Tuning an antibody against programmed cell death protein 5

The starting design was an antibody Fv set against a mostly helical face of programmed cell death protein 5 from a protostome.

Target: MADDELQAIRAQRMAAMRQQQQQSQGDPSQAAQKQEDERKQQEDMKNSILSQVLNQSARARLNTIRIAKPEKAAMVENLLVNMARRGQIGGQLGENELKGLLEQVSQQTKQETTVKFDRRRAALDDEDDD

Starting design: VH: EVQLQQSGAELVRPGASVKLSCTTSGFSITELAIHWVKQRPEQGLEWIGRLVPLLGITKYDPKFQGKATITVDTSSNTAYLHLSSLTSEDTAVYYCDGMLVAPWDEYWGPGTSVTVSS VL: DIVMTQSPSSLTVTTGEKVTMTCKSSQSLYLSSADINLLTWYQQKPGQSPKLLIYWASTRQSGVPDRFTGSGSGTDFTLSISGVQAEDLAVYYCQNTFSVIYTFGAGTKLELK

The predicted pose of the binder on its target:
Amino acid sequence: MADDELQAIRAQRMAAMRQQQQQSQGDPSQAAQKQEDERKQQEDMKNSILSQVLNQSARARLNTIRIAKPEKAAMVENLLVNMARRGQIGGQLGENELKGLLEQVSQQTKQETTVKFDRRRAALDDEDDD
Amino acid sequence: EVQLQQSGAELVRPGASVKLSCTTSGFSITELAIHWVKQRPEQGLEWIGRLVPLLGITKYDPKFQGKATITVDTSSNTAYLHLSSLTSEDTAVYYCDGMLVAPWDEYWGPGTSVTVSS
Amino acid sequence: DIVMTQSPSSLTVTTGEKVTMTCKSSQSLYLSSADINLLTWYQQKPGQSPKLLIYWASTRQSGVPDRFTGSGSGTDFTLSISGVQAEDLAVYYCQNTFSVIYTFGAGTKLELK
Repeated sequence: MADDELQAIRAQRMAAMRQQQQQSQGDPSQAAQKQEDERKQQEDMKNSILSQVLNQSARARLNTIRIAKPEKAAMVENLLVNMARRGQIGGQLGENELKGLLEQVSQQTKQETTVKFDRRRAALDDEDDD
Repeated sequence: EVQLQQSGAELVRPGASVKLSCTTSGFSITELAIHWVKQRPEQGLEWIGRLVPLLGITKYDPKFQGKATITVDTSSNTAYLHLSSLTSEDTAVYYCDGMLVAPWDEYWGPGTSVTVSS
Repeated sequence: DIVMTQSPSSLTVTTGEKVTMTCKSSQSLYLSSADINLLTWYQQKPGQSPKLLIYWASTRQSGVPDRFTGSGSGTDFTLSISGVQAEDLAVYYCQNTFSVIYTFGAGTKLELK
């Protein structure tokens, strides 16, 4: 009598463990869904910070630029988020401040490309000197 | 490697002005937010203000308004702290603190000693 | 301006002890949009520049030993050192980085004896 109840409890535990194991293993679509959910949460946080540090005209201009030059817009957004998280932005930035930042990012992107070419050429020269 | 270099010690008269420098190496100064910090002998740290070159924005603690001016020369990778109408209260070490906007990091200069003596 | 109040002003401890110091701000330092507290801890050893220790109240800067722990939120923050070592002798400053005007606490001096 007690042995039958213990077997039933044990069988119930094993079934629950097996069902739990099946749900957690080998489901690429669940892993993809979790990754997409995490990406959306990070984007929502970024947008919340941007709405705090940009006025409406600056946000509208940044949205327009995102359509035409998404890589440049992403660089500007990441810089603004980092500055806000450090407390380096006082109040909201307007369209004029955004224009200045966009100009600086464009200049830095050109400089980084030039340095990359120079490093690659120098590395080839060192190899040839052997 | 990022390093901040600061100008040498200053001995100045009351009523004079002084211009302290902070030069970056390893990064363009436009990648940093530059803060200036004052420390009087055997006392704590006082934040003077900051310059964010990317935004063209400066901010000062109100008690340093009219005393301190922060500027930058991006072509020489140098930020400056100008102190005017010096008194004995201005005798201190002045640090520059470079905060890298991305990735997250922070670099302090070695400080510049200013002594105001009659 | 946000006033930062540190206590105690000094501590004398033996190597290996746990140390706790506090920092209280006159206003909340919580940035709700990012779910972070804009409170920074610095270490300044004698004759040296300040060094970034902890940012966002609880995140250790790279290279900071695990024995340093920051905690707290809003207006009440704590820095703890588990197992104090000789090289930890310094003045520790908290700093508000939430407002337009940054402000330091007066510091807590850690001495060994």

Binder residues carry H: or L: for the heavy or light chain, target residues have no prefix, and numbering is sequential along each chain. Every structure and binding change here was computed, not measured in a lab.

CDR-H2 lay on a hydrophobic patch of Met83, Leu93 and Leu101, while CDR-L1 reached Ser48, Ile49 and Gln52. Between them, both chains gathered around Arg85, Arg86, Gly87 and Gln88, where a helix runs into a loop. Each round changed the working design, the best so far, and was compared with it.

The first round combined H:p.Leu54Phe/p.Met99Asn/p.Ala102Tyr. H:Leu54 had rested against Met83, Leu101 and Gln104, while H:Met99 grazed Arg86 and Gln88, and H:Ala102 grazed Asn82. If the binder took on all three, its engagement would likely be preserved. However, the variant could not be placed reliably, leaving its contacts unknown. It was set aside.

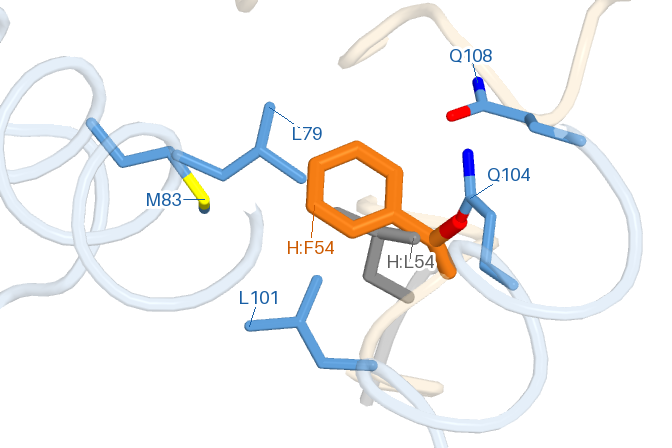
H:p.Leu54Phe near Met83, Leu101 and Gln104, with the old side chain gray, the new one orange and target residues blue. Each close-up shows one of several predicted models, with close polar atoms joined by dashes; only those that persist from model to model count as bonds in the text.

Next came L:p.Leu31Trp, at a CDR-L1 leucine that only brushed Gln52 and Ala84. Adding it was predicted to make binding much tighter. The tryptophan settled against Ile49, Gln52 and Ala84 and hydrogen-bonded to Gln52, while H:His35 gained a bond to Gln88. An indole offers a broad face and an NH donor, which probably suited this partly polar, underfilled spot. The mutation joined the working design.

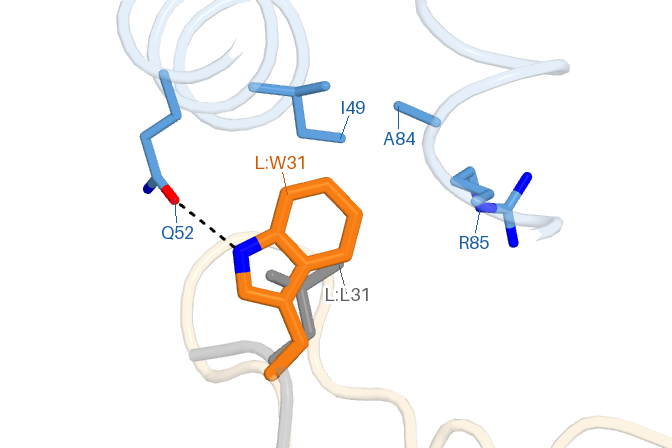
L:p.Leu31Trp with Ile49, Gln52, Ala84 and Arg85.

Round three considered H:p.Met99Gln, at the CDR-H3 methionine skirting Arg86 and Gln88. It tended to leave predicted binding alone. Glutamine leaned on Arg86 and hydrogen-bonded to Gln88, but the cost of pulling an amide out of water may have offset that. The methionine stayed.

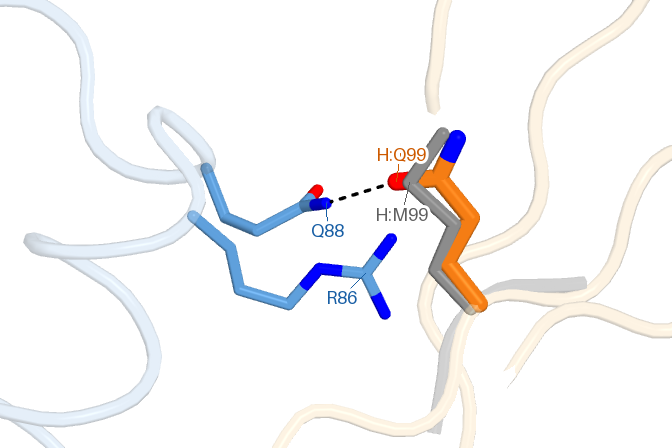
H:p.Met99Gln beside Arg86 and Gln88.

L:p.Tyr102Glu replaced a CDR-L3 tyrosine that covered Gly87 and hydrogen-bonded to the backbone of Arg86 and Gly87. The verdict was probably a far worse binder, and it was dropped. No dependable pose emerged. Glutamate lacks the ring and cannot normally donate a hydrogen bond to a backbone carbonyl, either of which could explain the loss.

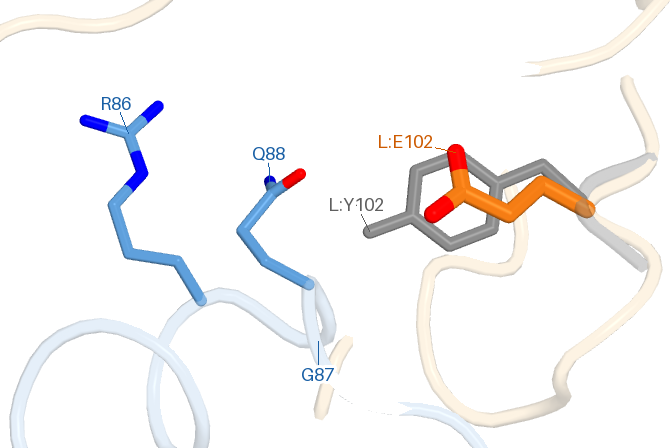
L:p.Tyr102Glu laid onto the earlier design's pose, near Arg86, Gly87 and Gln88.

Round five brought H:p.Thr30Ile/p.Leu54Ile/p.Met99Gln. H:Thr30 had been at the fringe of Gln104, H:Leu54 against Leu101 and Gln104, and H:Met99 just within reach of Arg86 and Gln88. With these, engagement would likely be enhanced, and all three were carried forward. H:Ile30 now pressed on Gln104, H:Ile54 kept the leucine's partners, and H:Gln99 bonded to Gln88. Since the glutamine alone had been neutral, a snugger fit from the isoleucines was plausible, though the credit could not be divided.

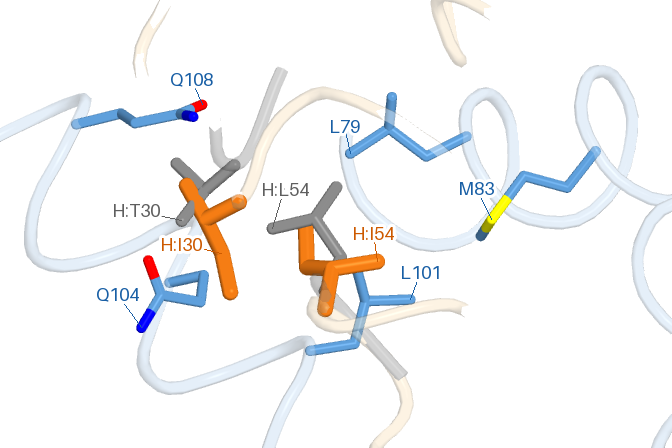
H:p.Thr30Ile/p.Leu54Ile with Met83, Leu101 and Gln104.

In L:p.Ser33Thr/p.Ile36Leu, the serine had hydrogen-bonded to Ser48 and Gln52, and the isoleucine had lain along Arg85. Adding the pair was expected to make binding no different. Threonine kept the Gln52 bond and nestled against Ser48 and Ile49, while leucine still met Arg85. These looked like even trades, and neither was kept.

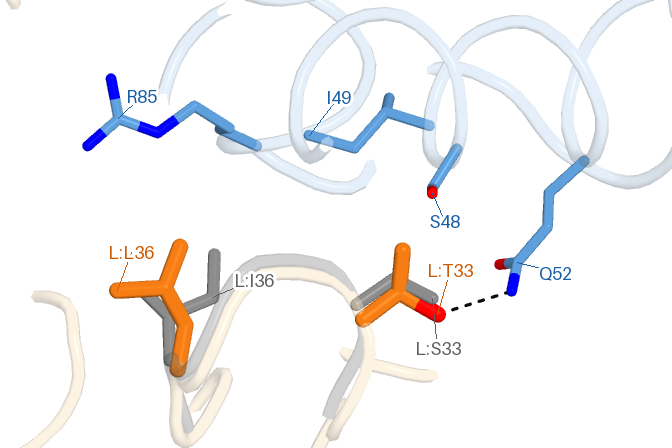
L:p.Ser33Thr/p.Ile36Leu with Ser48, Ile49, Gln52 and Arg85.

Then came H:p.Ile30Tyr/p.Val101Ala, at residues touching Gln104 and Met83, respectively. Predicted binding stayed about level, so the working design stood. Tyrosine still met Gln104, and alanine reached both Asn82 and Met83, although H:His35 lost its bond to Gln88. Neither site seemed to need one exact shape.

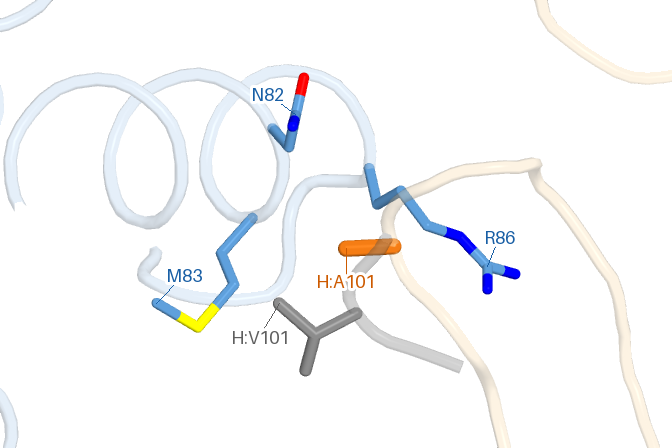
H:p.Val101Ala near Asn82, Met83 and Arg86, with the old binder laid onto the new pose.

Round eight joined H:p.Arg50Thr/p.Leu100Gln with L:p.Ile36Leu. H:Arg50 had hydrogen-bonded to the Gln88 backbone, H:Leu100 had bonded through its own backbone to Arg86, and L:Ile36 had flanked Arg85. This was probably a much weaker binder, and it was discarded. Its pose was too uncertain to read. A threonine too short to replace the arginine's reach was a reasonable suspect, but no variant isolated it.

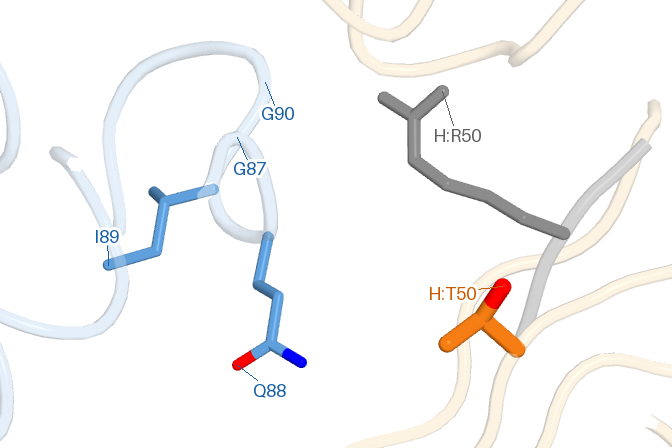
H:p.Arg50Thr beside Gly87, Gln88, Ile89 and Gly90.

H:p.Trp104Gln changed the CDR-H3 tryptophan lying against Arg86. If the binder took it on, engagement would likely be impaired. Glutamine still touched Arg86, but the pose shifted. Aromatic rings pair well with arginine's charged end, and in this loop the amide apparently offered too little in exchange. The tryptophan was retained.

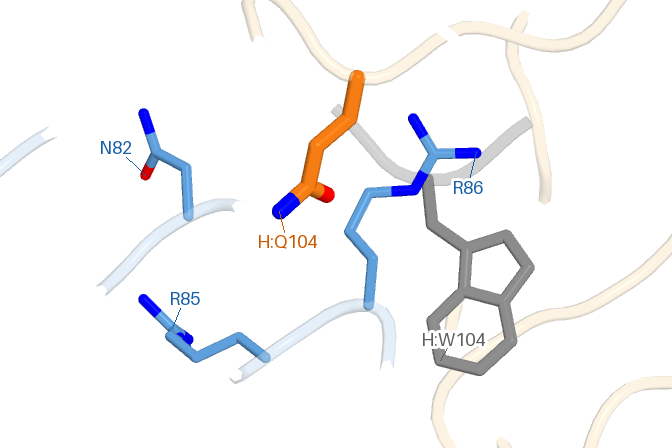
H:p.Trp104Gln with Asn82, Arg85 and Arg86.

Round ten tried H:p.Pro103Thr/p.Trp104Gln, altering that same Arg86 partner and a proline with no consistent target contact. Adding both was predicted to make binding tighter, and both entered the working design. The H:Thr103 backbone hydrogen-bonded to Asn82 and Arg86, H:Gln104 bonded to both as well, and the H:Val101 backbone reached Asn82. Proline restricts a loop and has no backbone NH, so replacing it probably let CDR-H3 settle into this network. The threonine turned the glutamine's predicted loss into a gain, though it was never tested alone.

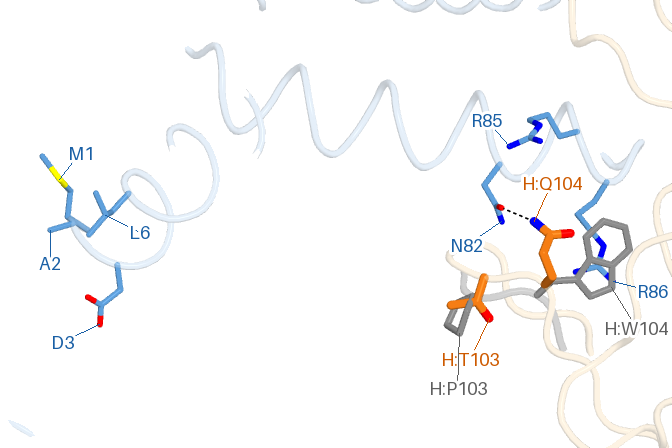
H:p.Pro103Thr/p.Trp104Gln with Asn82, Arg85 and Arg86.

L:p.Ser33Ala removed the hydroxyl that bonded to Ser48 and Gln52. It tended to leave modelled binding unchanged and was not adopted. Alanine made only glancing contact with that helix, suggesting that the serine's bonds were worth little more than bonds to water.

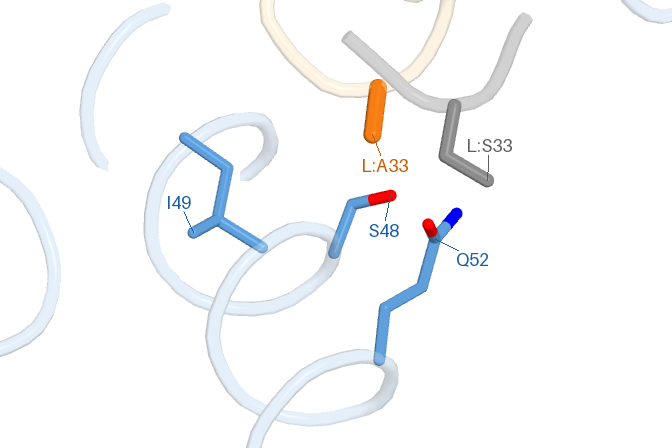
L:p.Ser33Ala facing Ser48, Ile49 and Gln52.

H:p.Glu31Asn concerned a CDR-H1 glutamate without a regular partner on the target. It was probably a neutral change. Asparagine merely brushed Gln108, so the site seemed too peripheral for the charge to matter, and the glutamate remained.

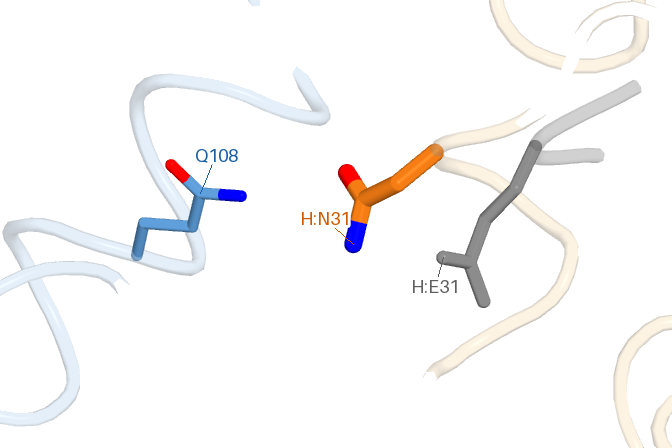
H:p.Glu31Asn near Gln108.

Round thirteen paired L:p.Ile36Leu/p.Val100Phe, at residues resting on Arg85 and Gly90. With both in place, engagement would likely be preserved. Leucine held Arg85 and phenylalanine spread over Ile89 and Gly90, while the bond from H:His35 to Gln88 disappeared. There was apparently room for a ring but no net reward, and the pair was passed over.

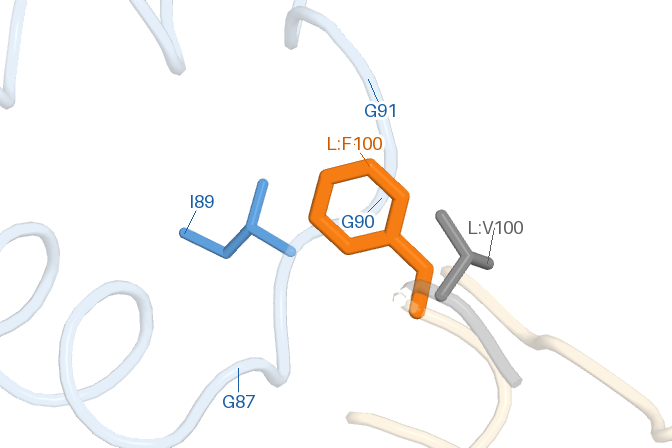
L:p.Val100Phe near Gly87, Ile89 and Gly90, with the old binder laid onto the new pose.

Next, H:p.Val101Trp/p.Ala102Tyr accompanied L:p.Ser33Tyr. H:Val101 had touched Met83 and bonded through its backbone to Asn82, H:Ala102 had skimmed Leu79 and Asn82, and L:Ser33 had bonded to Ser48 and Gln52. Adding these was expected to make binding far weaker, so none was kept. H:Trp101 reached Leu79 and Met83, H:Tyr102 made little contact, and L:Tyr33 retained the Gln52 bond. However, H:Val101's and H:Thr103's backbone bonds to Asn82 were gone, and CDR-H2 lost contacts with Met83 and Leu93. The added bulk may have unseated the heavy chain, though no single ring could be blamed.

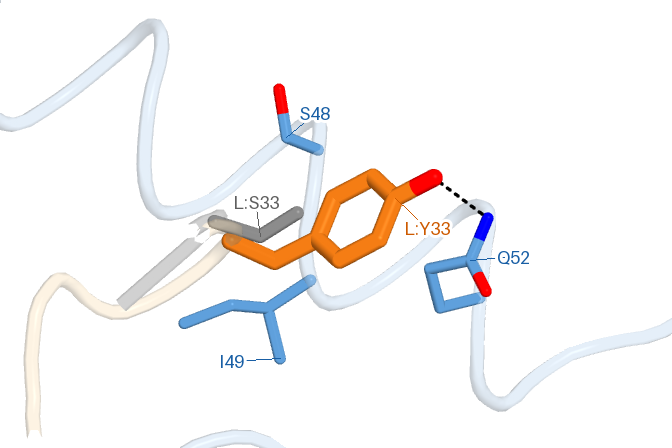
L:p.Ser33Tyr with Ser48, Ile49 and Gln52.

Round fifteen considered H:p.Leu100Ser, at a leucine by then only loosely near Asn82 and Arg86. Predicted binding hardly moved. Serine was similarly detached, so this side chain probably contributed little, and the working design was unchanged.

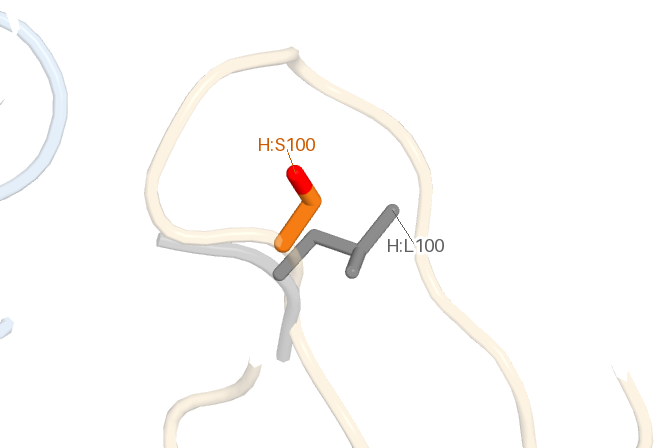
H:p.Leu100Ser, with no target residue close enough to be drawn.

H:p.Gln104Asp replaced the glutamine that hydrogen-bonded to Asn82 and Arg86 and lay against the latter. This was probably a neutral change, and it was not taken up. Aspartate kept only the backbone bond to Arg86 and formed no salt bridge, while H:Gln99 lost its hold on that arginine and L:Trp56 gained one. With the proline gone, the backbone may have mattered more here than the side chain.

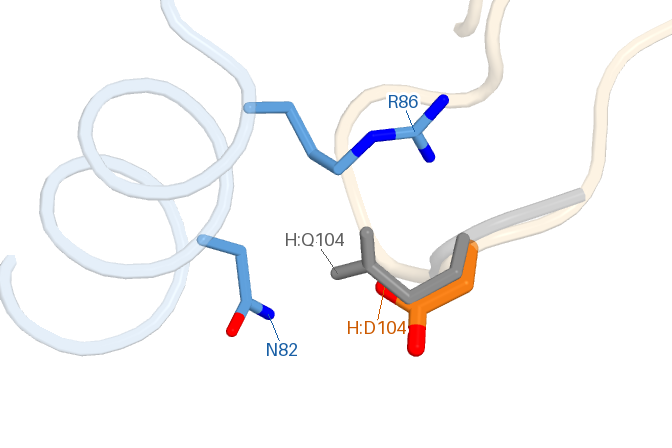
H:p.Gln104Asp beside Asn82 and Arg86.

Round seventeen combined H:p.Asp105Asn with L:p.Ile36Thr/p.Leu38Arg. H:Asp105 had grazed Arg86, L:Ile36 had lain along Arg85, and L:Leu38 had lightly touched Arg85, Arg86 and Gly87. If the binder took these on, engagement would likely be preserved. Asparagine stayed marginal, threonine hydrogen-bonded to Arg85, and arginine bonded to the Ala84 backbone. The pose shifted and H:Ile57 left Leu93 and Glu97, so gains and losses may have cancelled. The mutations were left out.

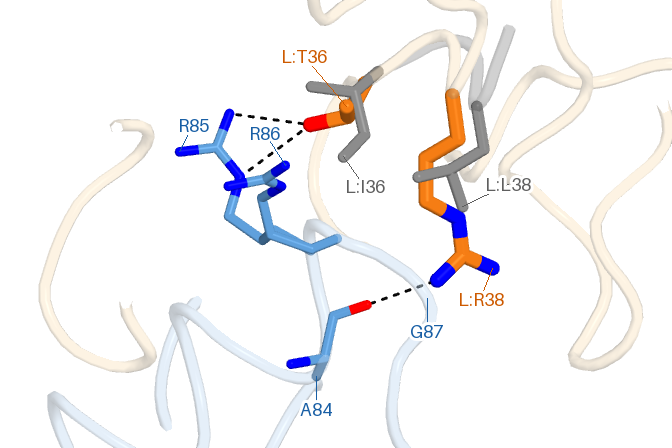
L:p.Ile36Thr/p.Leu38Arg with Ala84, Arg85, Arg86 and Gly87.

The best design was therefore the one from round ten, carrying H:p.Thr30Ile/p.Leu54Ile/p.Met99Gln/p.Pro103Thr/p.Trp104Gln and L:p.Leu31Trp. It was predicted to bind far better than the start, with a confidently modelled interface.

Final design: VH: EVQLQQSGAELVRPGASVKLSCTTSGFSIIELAIHWVKQRPEQGLEWIGRLVPILGITKYDPKFQGKATITVDTSSNTAYLHLSSLTSEDTAVYYCDGQLVATQDEYWGPGTSVTVSS VL: DIVMTQSPSSLTVTTGEKVTMTCKSSQSLYWSSADINLLTWYQQKPGQSPKLLIYWASTRQSGVPDRFTGSGSGTDFTLSISGVQAEDLAVYYCQNTFSVIYTFGAGTKLELK

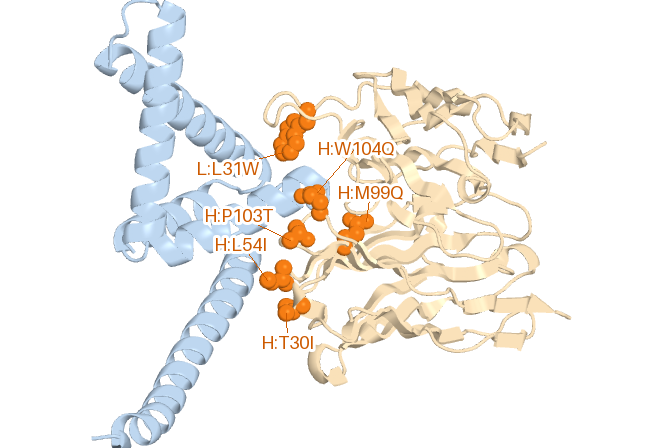
The final complex, with the target pale blue, the binder pale orange and side chains that differ from the start as orange spheres.

Against this target, the predictions favored a close polar fit around Asn82 to Gln88, flanked by hydrophobic contact. At the center, they favored L:Tyr102 and H:Arg50 bonding to the target's backbone, and a CDR-H3 able to offer its own backbone to Asn82 and Arg86, with threonine at H:103 and glutamine or aspartate at H:104. In the final model, H:Glu106 also formed a salt bridge with Arg86, and L:Trp56 held Arg85.

On one flank, the clearest predicted gain came from tryptophan at L:31, spanning Ile49, Gln52 and Ala84. On the other, the favored design placed branched aliphatic side chains at H:54, H:55 and H:57 over Met83, Leu93 and Leu101, with isoleucine at H:30 against Gln104. Modest changes at H:31, H:100, L:33 and L:36 appeared to be tolerated.

The predictions argued against glutamate at L:102 and against glutamine at H:104 while proline preceded it. More tentatively, since these mutations came in groups, they disfavored shortening H:Arg50 and crowding H:101, H:102 and L:33 with large rings. Extra contacts alone often brought no predicted gain.